The target is a DUF2059 domain-containing protein from Flavobacteriaceae, possibly a single domain of it: MKKTILVFVLLGNLFVSHAQANKKDVKNLLEVSGVTSKYELIVDQFSDQLPKESQANFKKDVQIYIDKLINKEVEQYAAAFSQDEILKLIEFYKSPLGIKLLQKTSEIDNTLEQEIDNNQAELQSVIMKYFM

Our starting nanobody, numbered sequentially along the chain, is: QVQLQESGGGLVQAGGSLRLSCAASGNIFSFALMGWYRQAPGKEREFVAAIYRSGITVYADSVKGRFTISRDNAKNTVYLQMNSLKPEDTAVYYCASLYGSYWGQGTQVTVSS

Predicted starting complex, target first:
């Protein structure tokens, strides 16, 4: 009986040490869920404000920093999620429904961005009325 | 700013093959997730295939095993190799930038029986 209990404790410790998710799979999840695309959008927005001849070098230099952020994000996800949870999330985003979610969310965000711009112009007009 | 131009459509007999190309220009974000959709007359546009910058692919069940999506990141070009074509594959095929919500003008694919 005492030796059997010791074996279960050792197996339990082995399972805990293998709980951390695979970092390559986590990186794939960050891509298919749109997290890495968030950084690309930010880079494009800043790059568009630069002279065209500077844009390629800016994107290259910023990408080094972005890669460091992604690597840190991979480490945090690998500690926060089990391997099985990462694989299930990847499977969802690689499904037709997951693709539909990403595509429809982009359409909705574009529509809301236009509404936000319109509201800002309207608000700015109201502000000018009272402060001019 | 994002421009998508499809090519490679045409008339082909059932069982034949076609390769569609989509030349893309624009910013980095727009190329992160590229795909193909199709619309037959009187039907809703339907998803065909998508590809991430890394080469990870997703396919609709109706085309899995017959169609292959690929990309050349250096040329900003996405391809759809369509094999074992059936009359029900007849549609206008649209290239898409899914994150940017940009669409090409479409290319007609007609599969005769």
């Amino acid at each position: 009986m005492k030796k059997t209990i010791l074996v279960f404790v050792l197996l339990g410790n082995l399972f805990v040490s293998h709980a951390q998710a695979n970092k390559k799979d986590v990186k794939n999840l960050l891509e298919v869920s749109g997290v890495t695309s968030k950084y690309e959008l930010i880079v494009d927005q800043f790059s568009d404000q630069l002279p065209k001849e500077s844009q390629a070098n800016f994107k290259k230099d910023v990408q080094i920093y972005i890669d460091k952020l992604i690597n840190k994000e991979v480490e945090q996800y690998a500690a926060a999620f089990s391997q099985d949870e990462i694989l299930k999330l990847i499977e969802f985003y690689k499904s037709p429904l997951g693709i539909k979610l990403l595509q429809k969310t982009s359409e909705i965000d574009n529509t809301l961005e236009q509404e936000i711009d319109n509201n800002q112009a309207e608000l700015q007009s109201v502000i000018m009325k009272y402060f001019m | 700013q994002v421009q998508l131009q499809e090519s490679g459509g045409g008339l082909v007999q059932a069982g034949g093959s076609l390769r569609l190309s989509c030349a893309a220009s624009g910013n980095i974000f727009s190329f992160a997730l590229m795909g193909w959709y199709r619309q037959a007359p009187g039907k809703e546009r339907e998803f065909v295939a998508a590809i991430y910058r890394s080469g990870i692919t997703v396919y609709a069940d109706s085309v899995k095993g017959r169609f292959t999506i690929s990309r050349d990141n250096a040329k900003n070009t996405v391809y759809l190799q369509m094999n074992s074509l059936k009359p029900e594959d007849t549609a206008v095929y649209y290239c898409a930038s899914l994150y940017g919500s940009y669409w090409g003008q479409g290319t007609q694919v007609t599969v005769s029986s």

Every structure and every effect on binding here is computed, not measured.

We begin with A50P/S101D, and predicted affinity turns out lower. In the starting design, A50 in CDR2 just grazes the target's I99, while S101 in CDR3 hydrogen-bonds to the backbone of the target's E107. The model cannot place this mutant with confidence. Proline may strain the strand, or aspartate may be repelled by that glutamate, but we cannot separate the two effects.

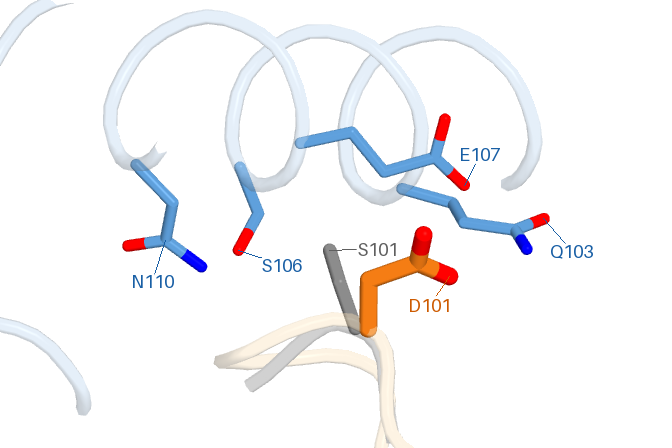
S101D near the target's Q103, S106 and E107, with the old side chain gray, the new one orange and target residues blue. These views use one predicted model apiece and draw its polar contacts as dashes; the discussion ignores those that don't recur across predictions.

S101N, on its own, is predicted to be favorable. The serine's backbone bond gives way to an asparagine that hydrogen-bonds to the target's Q103 and rests against E107, and the binder's A50 settles onto the target's I99. A longer, neutral amide plausibly suits this polar stretch of helix. This mutant becomes the working design.

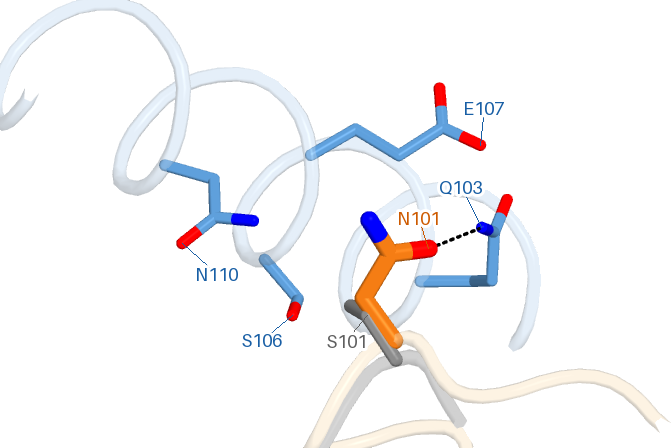
S101N beside the target's Q103, S106 and E107.

With R53S/Y59W, the binder is expected to grip the target far worse. Both positions are in CDR2, where R53 forms a salt bridge with the target's E40 and Y59 only brushes its P96. No reliable pose emerges. Serine cannot supply the positive charge, though the bulky tryptophan could also be responsible.

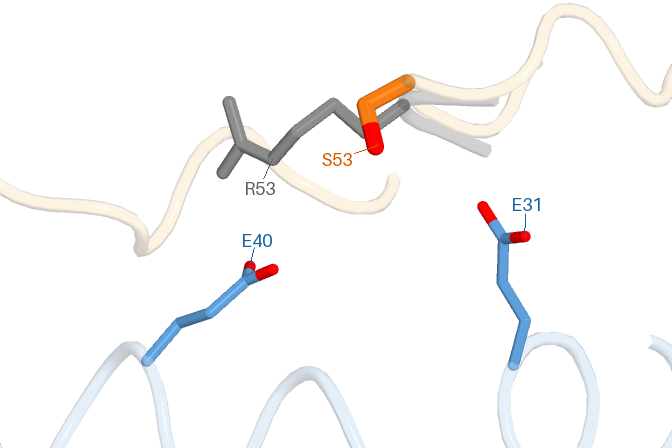
R53S with the target's E31 and E40.

Now take R53L alone, where modelled affinity comes out lower. Leucine gives up the salt bridge and hardly reaches the target's E31, and over in CDR1 the binder's I28 loses the target's K59. With only one replacement, we can more safely infer that this acidic patch favors arginine's reach and charge.

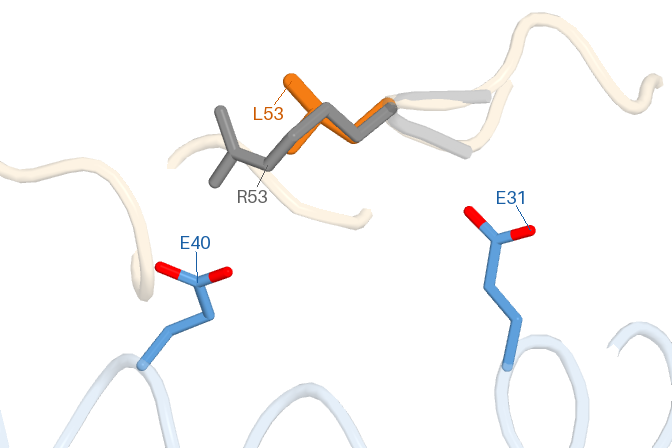
R53L with the target's E31 and E40.

F29N, in CDR1, is computed to be unfavorable. The phenylalanine lies against the target's S37, E40 and L41, with its backbone hydrogen-bonded to D44. Asparagine holds only D44, and the neighboring binder residue I28 loses E40, D44 and K59. CDR3 gains some contacts, evidently too little to compensate. The ring seems to seat this whole stretch of loop.

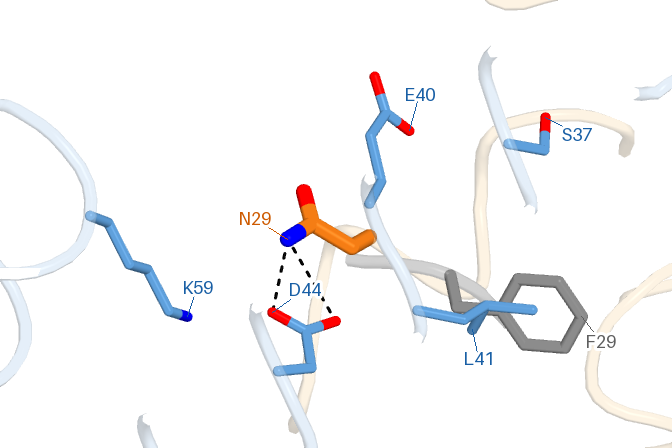
F29N among the target's S37, E40, L41 and D44.

With F29M/Y52Q, the modelled grip is much weaker. Besides the CDR1 ring, we lose Y52 in CDR2, which sits against the target's E31, V32 and I99 and hydrogen-bonds to the V32 backbone. The mutant has no dependable pose. Flexible chains may be poor substitutes for flat rings, though we cannot say which loss matters more.

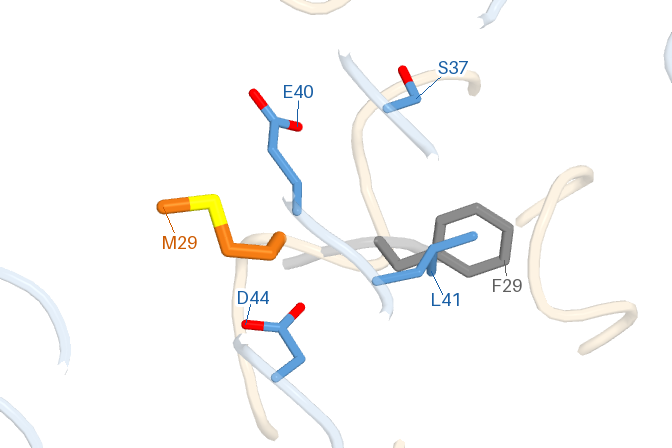
F29M among the target's S37, E40, L41 and D44.

Predicted affinity following L33P/Y52V is far lower. In CDR1, L33 rests on the target's I99, whereas proline meets L102 instead. Valine at 52 keeps the target's E31 and V32 but loses I99 and the hydrogen bond. The whole nanobody shifts: its R53 pairs with the target's D67, and its F29 leaves S37. Together, the smaller side chains apparently fail to hold the original position.

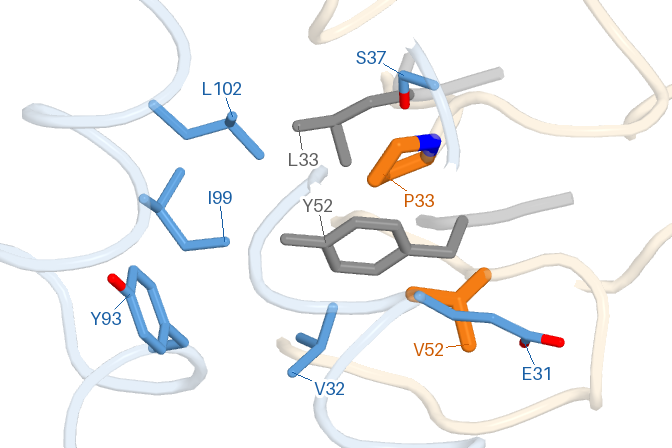
L33P/Y52V near the target's E31, V32, I99 and L102.

F29L/L98F is strongly unfavorable in the prediction. It removes the ring beside the target's L41 and puts one in CDR3, where L98 lies against the target's Q103. The resulting pose is too uncertain to read. Both replacements stay hydrophobic, so shape is a likelier explanation than polarity.

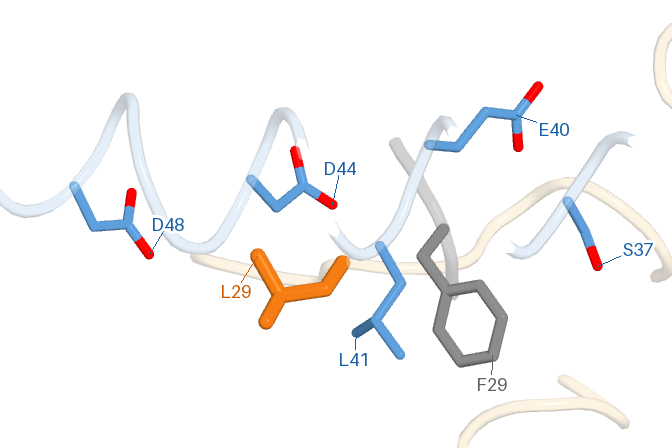
F29L laid onto the earlier design's pose, near the target's S37, E40, L41 and D44.

With L98I/Y99L, both in CDR3, the binder is predicted to grip better. Isoleucine keeps the target's Q103 and adds its I99. Leucine gives up the tyrosine's contact with the target's S37, but still lies on L102 and keeps the backbone hydrogen bond to S106. Aliphatic side chains seem to fit this partly hydrophobic helix face, although neither replacement is tested alone. We carry both into the working design.

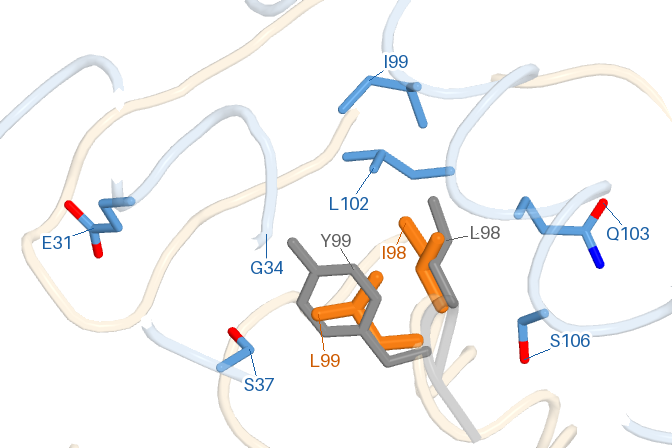
L98I/Y99L by the target's S37, I99, L102, Q103 and S106.

Computed affinity following Y52R/S54D drops sharply. Arginine hydrogen-bonds to the backbone of the target's V32 and Y93, but lacks the ring's contacts with E31 and I99. Further along CDR2, S54 bonds to the target's E31 through side chain and backbone, while aspartate makes no lasting contact, perhaps because like charges repel. The binder's I28 also comes away from the target.

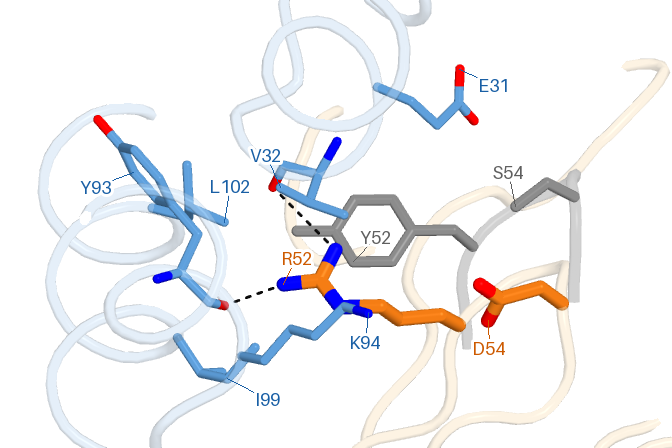
Y52R/S54D near the target's E31, V32, Y93 and I99.

F29I/Y59V is modelled as unfavorable. Isoleucine only skims the target's D44, leaving S37, E40 and L41 behind, and the binder's I28 again lets go. Valine loses the tyrosine's faint touch on the target's P96. The resemblance to F29N suggests that the missing ring at 29 is involved, though this pair cannot prove it.

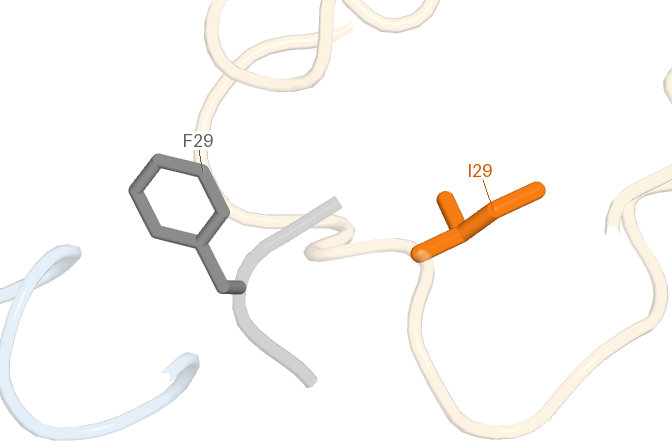
F29I, with the old binder laid onto the new pose and no target residue close enough to draw.

With R53Y, the expected grip is weaker. Tyrosine replaces the salt bridge to the target's E40 with a glancing contact on E31. The binder's I28 loses the target's E40 and K59, and its I56 loses N28. As with leucine, bulk does not appear to stand in for charge.

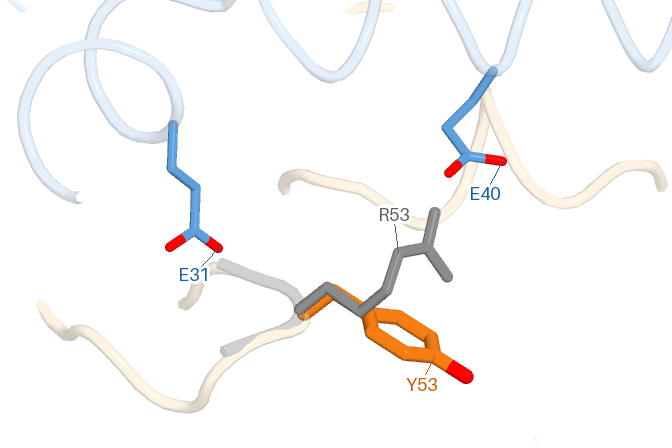
R53Y with the target's E31 and E40.

Predicted affinity following Y52F/V58A, both in CDR2, turns out higher. Phenylalanine gives up the hydrogen bond to the target's V32 backbone, yet keeps E31, V32 and I99 and adds L102. Alanine retains the valine's contacts with the target's K94 and I99, dropping S95, and the binder's R53 gains a backbone bond to E31. The hydroxyl looks dispensable, and the pair may let the ring nestle closer. Both replacements join the working design.

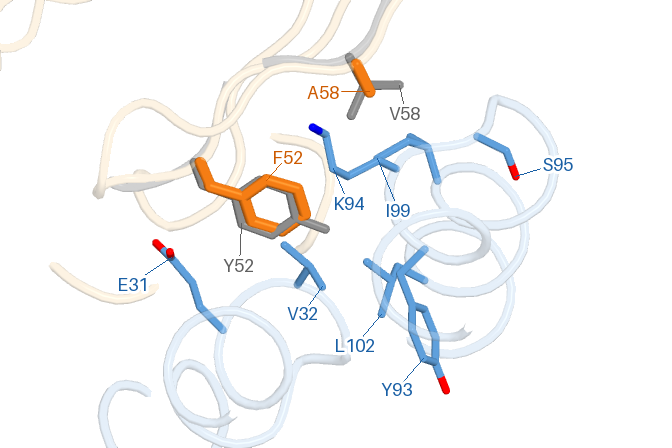
Y52F/V58A among the target's E31, V32, K94, I99 and L102.

N27I/L33K, in CDR1, is computed to be highly unfavorable. N27 rests on the target's D44, but isoleucine finds no stable partner. Lysine abandons the target's I99 for a hydrogen bond to S37 and a salt bridge with E40. Meanwhile the binder's I28 loses E40 and D44, and its F29 loses S37. The new polar contacts may come at the price of rearranging the loop.

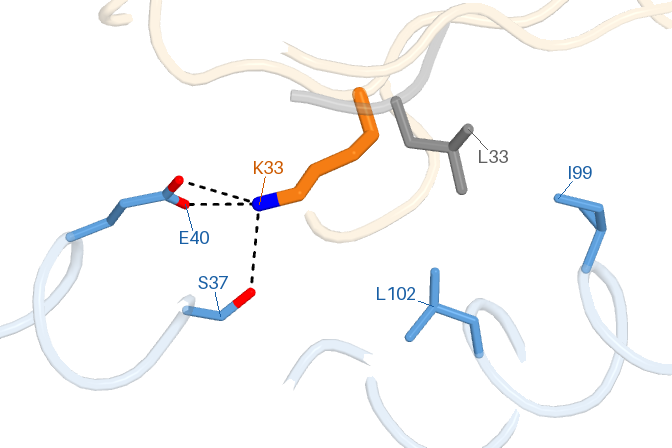
L33K near the target's S37, E40, I99 and L102.

With F29Y/I56E, the predicted grip is far worse. Tyrosine keeps all of phenylalanine's contacts. In CDR2, glutamate keeps isoleucine's contacts with the target's N28, V32 and K94, adding a hydrogen bond to N28 and a salt bridge with K94. The binder's S54 does lose its bonds to the target's E31, but the contacts hardly explain so large a fall. Burying a charge beside the target's V32 is one possible cost.

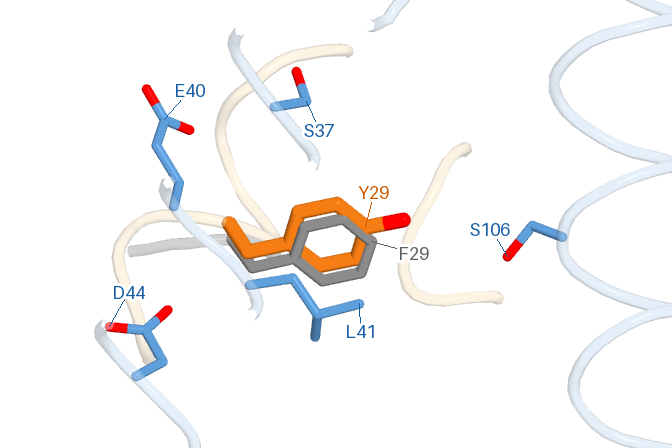
F29Y among the target's S37, E40, L41 and D44.

Modelled affinity following F52S/I56G turns out much lower. Serine removes the ring spanning the target's E31, V32, I99 and L102, and glycine removes the side chain covering N28, V32 and K94. No trustworthy pose remains, presumably because CDR2 has shed so much nonpolar surface at once.

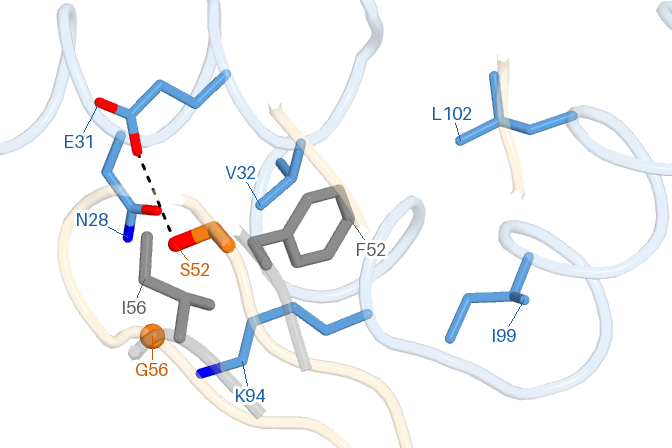
F52S/I56G near the target's N28, E31, V32, K94, I99 and L102.

The best design overall therefore carries Y52F/V58A/L98I/Y99L/S101N. It is predicted to bind far better than the start, with a confidently modelled interface, and its sequence is: QVQLQESGGGLVQAGGSLRLSCAASGNIFSFALMGWYRQAPGKEREFVAAIFRSGITAYADSVKGRFTISRDNAKNTVYLQMNSLKPEDTAVYYCASILGNYWGQGTQVTVSS

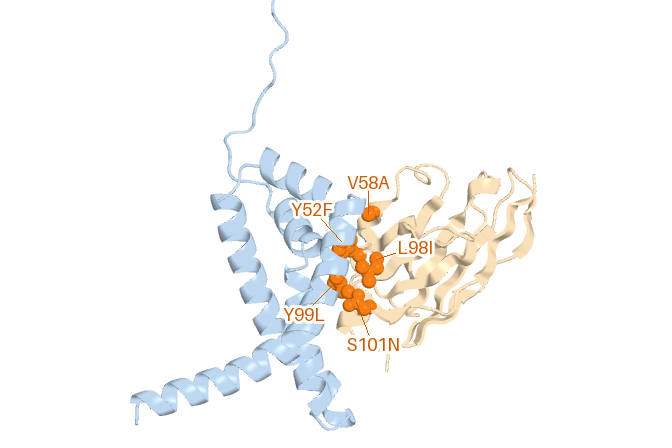
The final complex, with the target pale blue, the binder pale orange and the side chains that differ from the start as orange spheres.

So what does this target want? The predictions favor nonpolar cover for its V32, I99 and L102. The binder supplies a phenylalanine at 52, surrounded by L33, F47, A50, I56, A58, I98 and L99. They also favor phenylalanine at binder position 29, against the target's S37, E40 and L41, where it appears to help the CDR1 backbone bond to D44.

Among the polar positions, they favor arginine at 53 for the target's E40, serine at 54 for its E31, and asparagine at 101 for its Q103.

They weigh against giving up the rings at 29 and 52 or the charge at 53. On the less certain evidence of paired replacements, they also discourage proline at 33 or 50, charges at 33 or 56, and aspartate at 54 or 101, next to the target's glutamates. A new salt bridge is no guarantee of better predicted binding here, and the favored changes refine the fit while keeping the nanobody's existing footholds.